# Minibinder mutations against PTS ascorbate transporter subunit IIB

The target was PTS ascorbate transporter subunit IIB from Agrococcus.

Target sequence: MRIVTVCGAGVGTSAILATTVRRALARLDVEAEVAASSTDDVARDAADAQLVLTTPEWFTRVRAEAGTAHVAVVDRIMDLEAVTSVLEREL

Starting binder sequence: SNEMKEKRKDEVYEAFKDVGQKELLSIVESAKDEVFDEVEGSDDDEDEIFFKILVRAHEKLMALKAAKAAQ

The predicted pose of the binder on its target:
Amino acid sequence: MRIVTVCGAGVGTSAILATTVRRALARLDVEAEVAASSTDDVARDAADAQLVLTTPEWFTRVRAEAGTAHVAVVDRIMDLEAVTSVLEREL
Amino acid sequence: SNEMKEKRKDEVYEAFKDVGQKELLSIVESAKDEVFDEVEGSDDDEDEIFFKILVRAHEKLMALKAAKAAQ
């Protein structure tokens, strides 16, 4: 299982979302690889991913480039509860 | 230690839980710029730099709250 996070042109804030995902996975006791990406790199980085998490601002761009991955949205990148809920639904 | 870092991350997440996304991104971007200036040329790895960014963002949020409380 591979999950990619994208919430900006750079990887900095995507890395924060990736950390939130890792914390949510730990709460759920689920094993998955998590990688932070960017809007410029998502087509490459998500080619082998099952799930891409993003934010509303970037959703349309990410959806267009994520290939076969399912794309889900969270409103705030440090919202552990929201990310946990998305993972429960999508995994 | 890793236990201390995880406890600090918990504090950061609790502090930001009610902060809107736009304000959060602004604070994090400022924290990132400050940390990158401080670590230029250092031996810190990516995980350590990332942790410093989270800590700096938390400090900046607390400073903003303190300044508002002093009005």
């Amino acid at each position: 299982m591979r999950i990619v996070t994208v919430c900006g042109a750079g990887v900095g804030t995507s890395a924060i979302l990736a950390t939130t995902v890792r914390r949510a996975l730990a709460r759920l006791d689920v094993e998955a690889e998590v990688a932070a990406s960017s809007t410029d790199d998502v087509a490459r980085d998500a080619a082998d991913a099952q799930l891409v998490l993003t934010t509303p601002e970037w959703f349309t761009r990410v959806r267009a480039e994520a290939g076969t991955a399912h794309v889900a949205v969270v409103d705030r990148i440090m919202d552990l509860e929201a990310v946990t809920s998305v993972l429960e639904r999508e995994l | 230690s890793n236990e201390m870092k995880e406890k600090r991350k918990d504090e950061v997440y609790e502090a930001f839980k009610d902060v809107g996304q736009k304000e959060l991104l602004s604070i994090v971007e400022s924290a990132k710029d400050e940390v990158f200036d401080e670590v230029e040329g250092s031996d810190d790895d990516e995980d350590e730099i990332f942790f410093k960014i989270l800590v700096r963002a938390h400090e900046k949020l607390m400073a903003l709250k303190a300044a508002k409380a002093a009005q």

Every structure and binding outcome here was predicted by computation, and none was measured.

## 1. Val12→Trp

Val12→Trp, in binder helix 1, made predicted affinity much lower than that of the starting design, which remained the current lead. Valine had only grazed target Met78, and the candidate could not be placed reliably on the target. The bulky indole may have been too large for this spot.

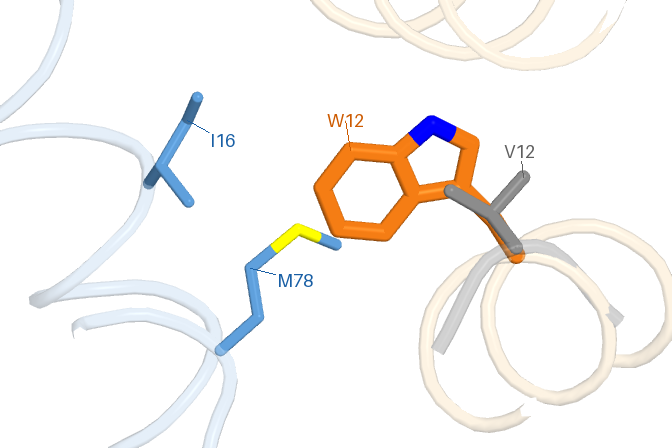
Val12→Trp overlaid on the earlier pose near target Ile16 and Met78, with the old side chain gray, the new one orange and target residues blue. These views use one predicted model apiece and draw its polar contacts as dashes; the text counts only contacts that most of the models share.

## 2. Lys17→Tyr + Gly20→Tyr

The predicted effect of Lys17→Tyr + Gly20→Tyr was strongly negative. Binder Lys17, in helix 1, had made a backbone hydrogen bond to target Arg76, which Gly20 in the following loop touched lightly. No trustworthy complex emerged. Losing glycine's flexibility might have strained the loop, but neither mutation was tested alone.

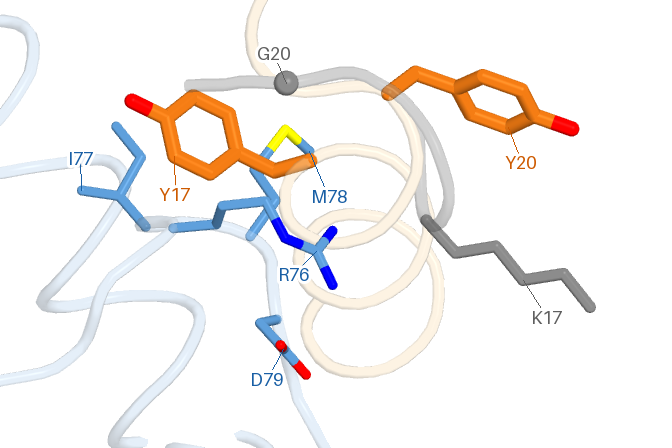
Lys17→Tyr + Gly20→Tyr overlaid on the earlier pose, with target Arg76, Ile77, Met78 and Asp79.

## 3. Leu24→Tyr

With Leu24→Tyr, the modelled interaction got far weaker. This leucine in binder helix 2 had rested against the hydrophobic target residues Ile77 and Met78. The candidate's binding mode was uncertain, but a larger ring with a polar hydroxyl plausibly fitted that patch poorly.

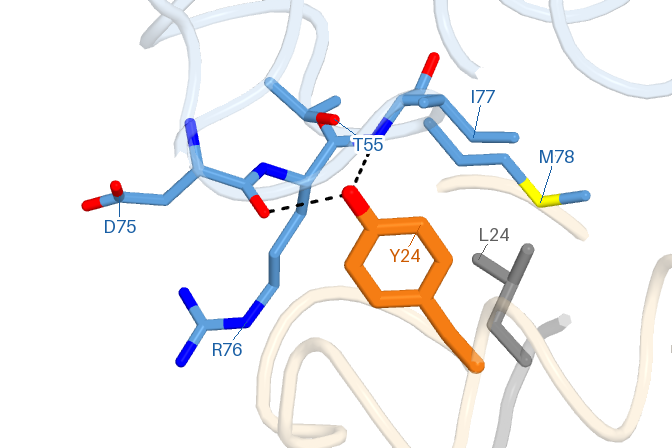
Leu24→Tyr with target Thr55, Asp75, Arg76, Ile77 and Met78.

## 4. Asp10→Gln + Lys17→Trp

Predicted affinity decreased sharply with Asp10→Gln + Lys17→Trp, both in binder helix 1. Asp10 had formed a salt bridge with target Arg23, and Lys17 a backbone hydrogen bond to target Arg76. Neutral glutamine cannot keep a salt bridge, and tryptophan adds considerable bulk. Either could have been responsible, and the new contacts were unresolved.

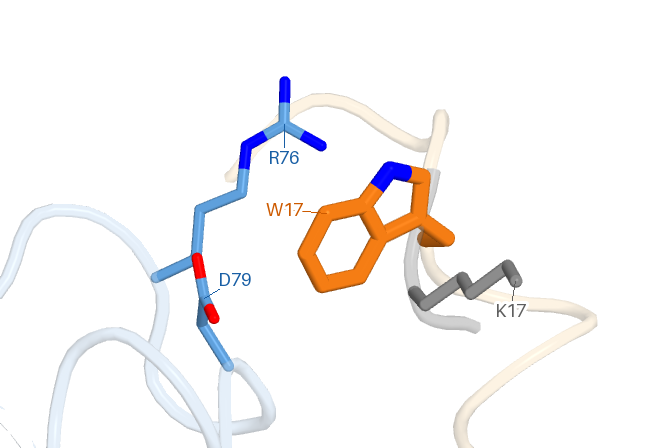
Lys17→Trp with target Arg76 and Asp79.

## 5. Leu24→Asn

Leu24→Asn was expected to hurt binding severely. Where the binder's leucine had covered target Ile77 and Met78, the candidate had no dependable placement. Asparagine is close to leucine in size but polar, which suggested that the patch needed a nonpolar partner.

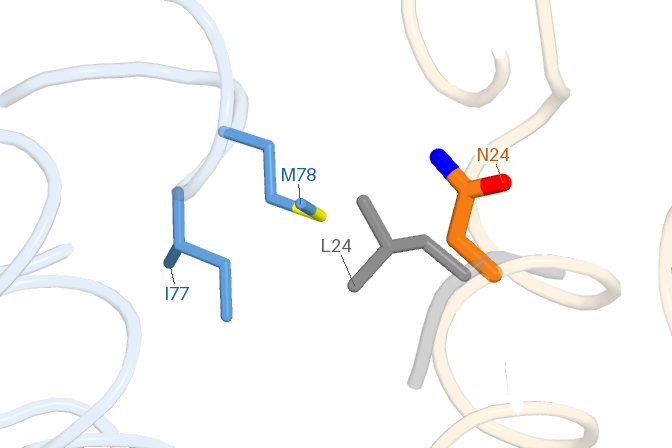
Leu24→Asn overlaid on the earlier pose, with target Ile77 and Met78.

## 6. Gln21→Val

Gln21→Val, in binder helix 2, lowered predicted affinity. Glutamine had lain against target Arg76 and Ile77 and hydrogen-bonded to the Ile77 backbone. Valine's short, nonpolar side chain cannot make that bond, a likely cause of the loss, although the new complex was too uncertain to confirm it.

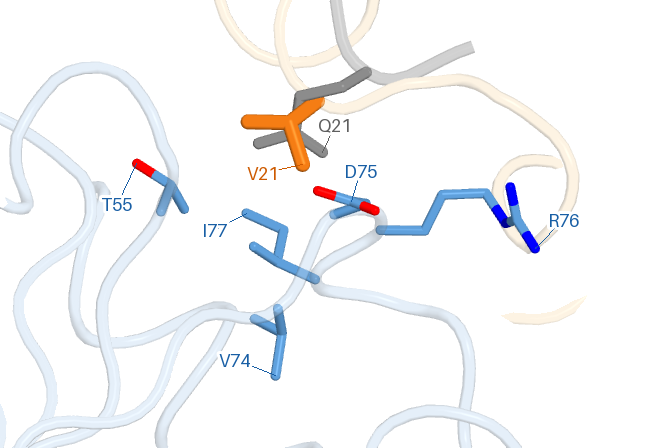
Gln21→Val with target Thr55, Val74, Asp75, Arg76 and Ile77.

## 7. Asp10→Glu + Gln21→Ile

Asp10→Glu + Gln21→Ile had a large negative predicted effect. In the current lead, Asp10 paired with target Arg23 and Gln21 bonded to the backbone of target Ile77. The candidate gave no reliable contacts to compare. Glutamate kept the charge but lengthened its reach, while isoleucine removed a polar group, so both may have contributed.

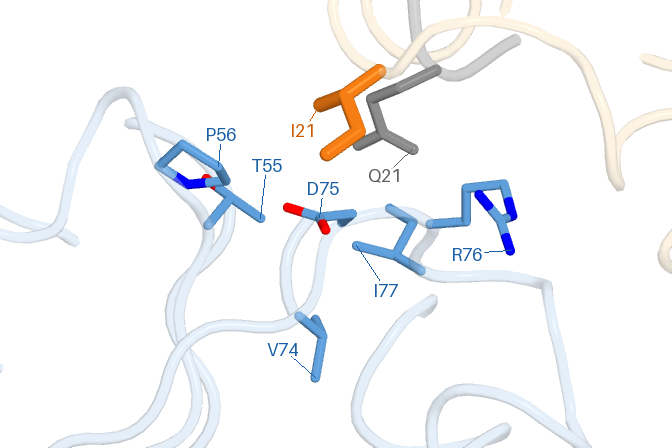
Gln21→Ile with nearby target residues, including Thr55, Pro56, Arg76 and Ile77.

## 8. Leu24→Ala

Predicted affinity was far lower with Leu24→Ala. The binder no longer settled into a clear position, and alanine was probably too short to replace leucine against target Ile77 and Met78. Together with the tyrosine and asparagine candidates, this implied that both size and hydrophobicity mattered here.

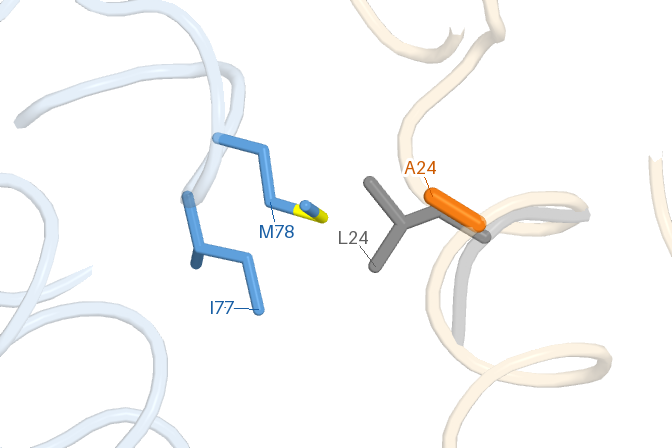
Leu24→Ala with target Ile77 and Met78.

## 9. Gln21→Ile

On its own, Gln21→Ile made the modelled interaction weaker. Like valine, isoleucine could not supply the side-chain hydrogen bond to target Ile77, and the binder's placement was doubtful. The loss was smaller than in candidate 7, suggesting that Asp10→Glu had done additional harm there despite keeping its charge.

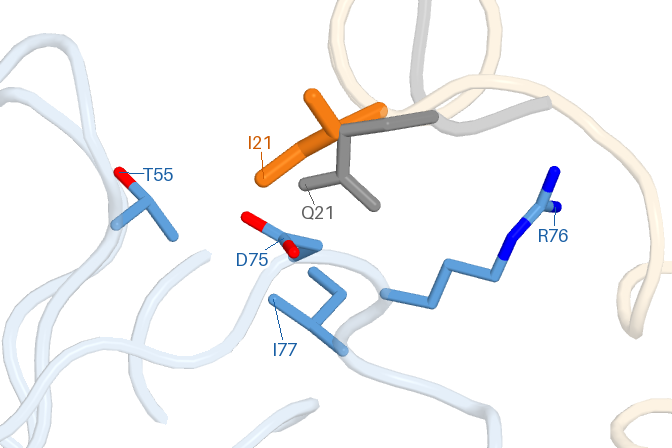
Gln21→Ile with target Thr55, Asp75, Arg76 and Ile77.

## 10. Val19→Tyr

Val19→Tyr, in the loop between binder helices 1 and 2, caused a steep decrease in predicted affinity. Valine had only brushed target Arg76, so lost contact hardly explained the result. The ring may have disturbed the loop, but there was no credible complex to inspect.

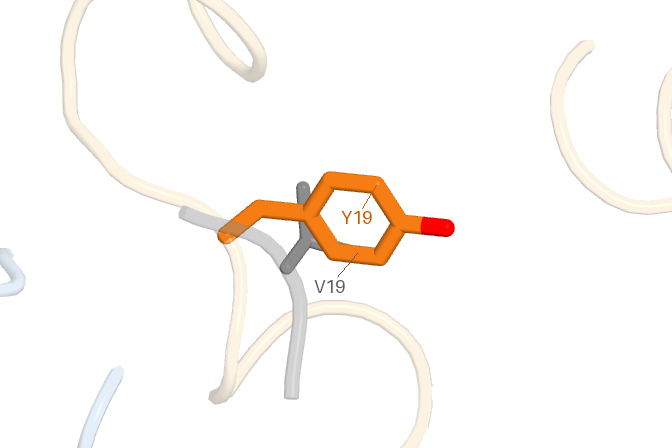
Val19→Tyr, with no target residue close enough to be drawn.

## 11. Val19→Ile

Val19→Ile increased predicted affinity, and this candidate became the current lead. In place of valine's glancing contact, Ile19 made a backbone hydrogen bond to target Arg76. Elsewhere, binder Phe50 lost contact with target Ile16 and Thr19. Because the new bond came from the backbone, the slightly larger aliphatic side chain may have helped by positioning the loop in a way that tyrosine could not.

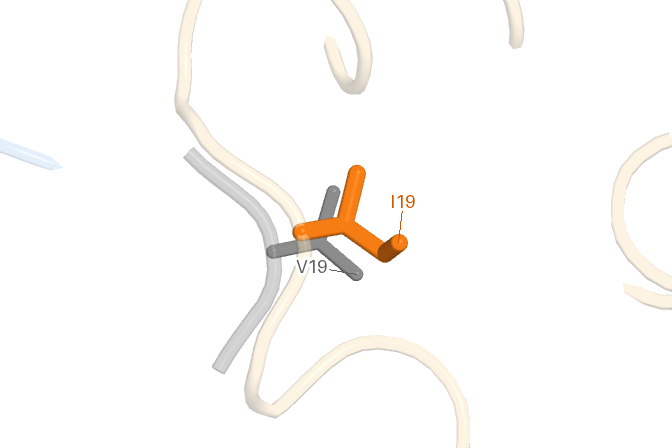
Val19→Ile, with no target residue near enough to show.

## 12. Val12→Ile

Val12→Ile left predicted affinity essentially unchanged and was not carried forward. Isoleucine, like valine, made only marginal contact with target Met78. This binder position seemed to tolerate one extra carbon, though not the bulk of tryptophan.

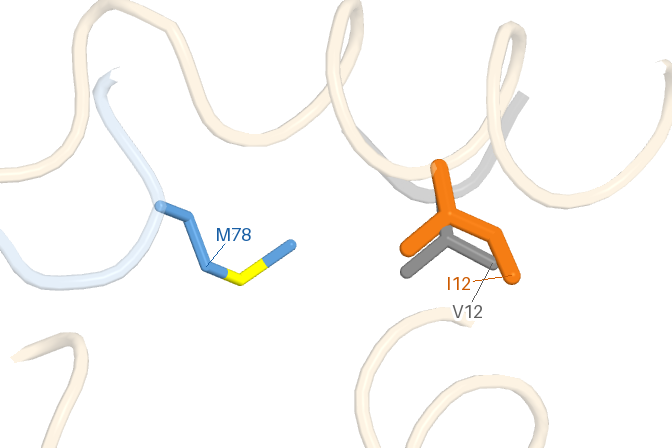
Val12→Ile with target Met78.

## 13. Gln21→Glu + Phe51→Tyr

The predicted effect of Gln21→Glu + Phe51→Tyr was positive, and both mutations joined Ile19 in the current lead. Glu21 kept glutamine's contact with target Arg76 and a hydrogen bond to the target's Ile77 backbone. It gave up contact with target Asp75 and added a salt bridge to Arg76.

Position 51, in binder helix 3, had no consistent target contact before or after, although neighbouring Phe50 gained contact with target Arg22. The new charge pair was the likelier explanation, but this candidate did not separate the two mutations.

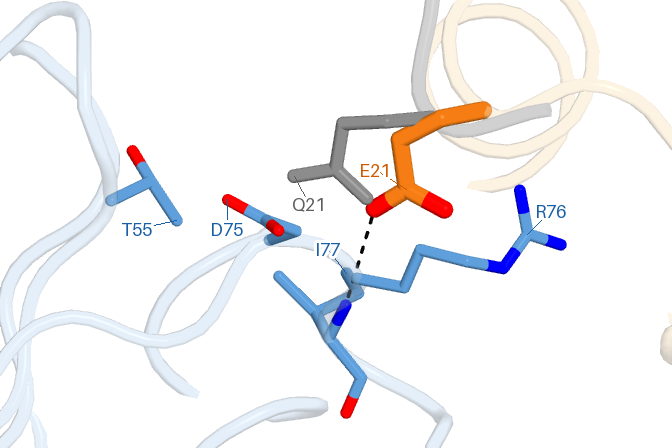
Gln21→Glu with target Thr55, Asp75, Arg76 and Ile77.

## 14. Lys68→Arg

Lys68→Arg, near the end of binder helix 3, was expected to help binding and was added to the current lead. Neither positively charged side chain engaged the target consistently, so the contacts did not explain the gain.

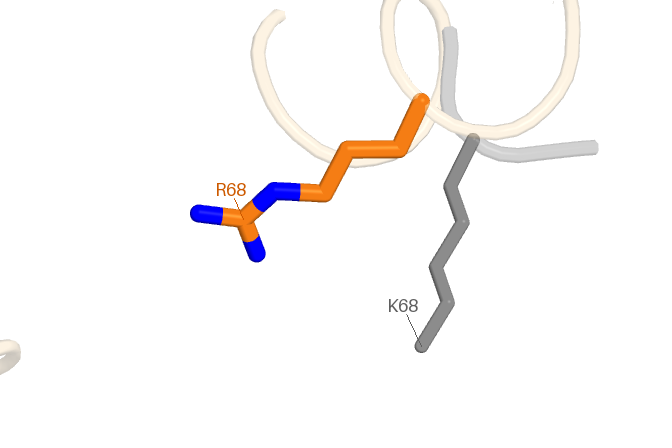
Lys68→Arg, with no target residue within drawing range.

## 15. Lys9→Ile + Glu21→Gln

Lys9→Ile + Glu21→Gln made the modelled interaction much weaker, and neither mutation was kept. In binder helix 1, Ile9 leaned against target Arg23 as lysine had. Gln21 retained the hydrogen bond to target Ile77 and also packed against it, but lost the salt bridge with target Arg76.

Elsewhere, binder Lys17 gained a backbone hydrogen bond to target Arg76, and binder Phe50 regained contact with target Ile16 and Thr19. Binder helix 2 loosened, however: Leu25 parted from target Ile77, Val28 parted from target Thr13, and Glu29 lost its hydrogen bond to the Thr13 backbone. The result fitted a role for the charge at position 21, though Lys9→Ile could also have contributed.

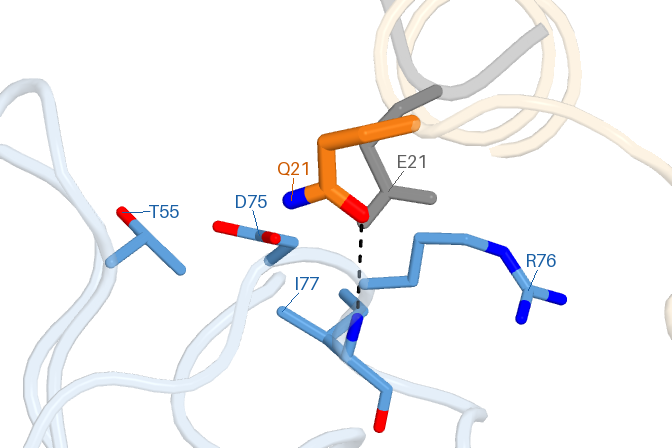
Glu21→Gln with target Thr55, Asp75, Arg76 and Ile77.

## 16. Val28→Ala + Lys32→Leu

With Val28→Ala + Lys32→Leu, both in binder helix 2, predicted affinity decreased greatly and the current lead stood. Val28 had nestled against target Gly12, Thr13 and Ile16, and Lys32 against Gly12. The candidate's own contacts could not be established. Alanine may have left a gap, but its effect could not be separated from that of the leucine.

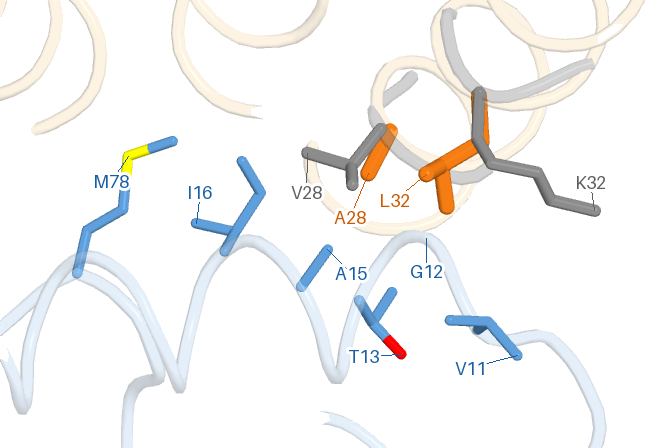
Val28→Ala + Lys32→Leu overlaid on the earlier pose, with target residues including Gly12, Thr13 and Ile16.

## Final design and what the target favors

Candidate 14 was the best overall, carrying Val19→Ile + Gln21→Glu + Phe51→Tyr + Lys68→Arg. Its predicted affinity was far higher than the starting design's, and its interface was modelled with confidence.

Final binder sequence: SNEMKEKRKDEVYEAFKDIGEKELLSIVESAKDEVFDEVEGSDDDEDEIFYKILVRAHEKLMALKAARAAQ

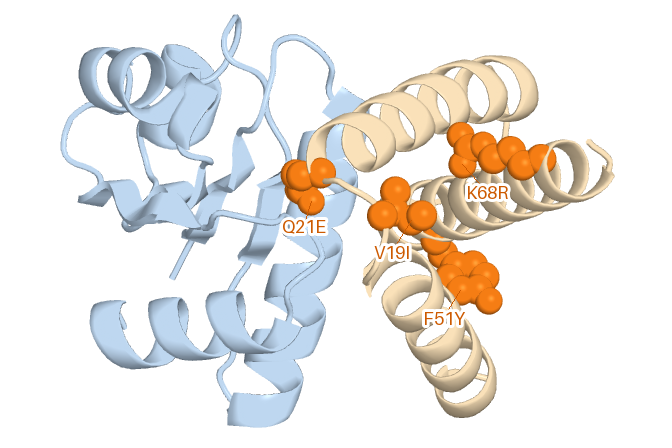
The final complex, with the target pale blue, the binder pale orange and side chains that differ from the start as orange spheres.

Around target Arg76, Ile77 and Met78, the predictions favored a mix of polar and hydrophobic partners. Binder position 21 did best with a hydrogen-bonding side chain, apparently an acidic one able to pair with Arg76. Leucine was preferred at 24 and isoleucine in the loop at 19, while binder Phe16 and Leu25 added nonpolar contacts.

On the target helix, acidic binder residues met the arginines: Glu6 and Asp10 paired with target Arg23, and Glu46 and Asp47 with target Arg22. Binder Tyr13 hydrogen-bonded to target Thr20, and binder Glu29 to the backbone of target Gly12 and Thr13. The binder's nonpolar Val28, Ile53 and Leu54 covered target Ile16, and its Phe50 covered target Ala15, Ala18 and Ala36. Most of these positions were never mutated, so their roles rested on the modelled structure alone.

The predictions disfavored large aromatics at binder positions 12 and 19, branched nonpolar residues at 21, and alanine, asparagine or tyrosine at 24. They also favored leaving Lys9, Asp10, Lys17, Gly20, Val28 and Lys32 alone, although these binder residues were changed only in paired mutations.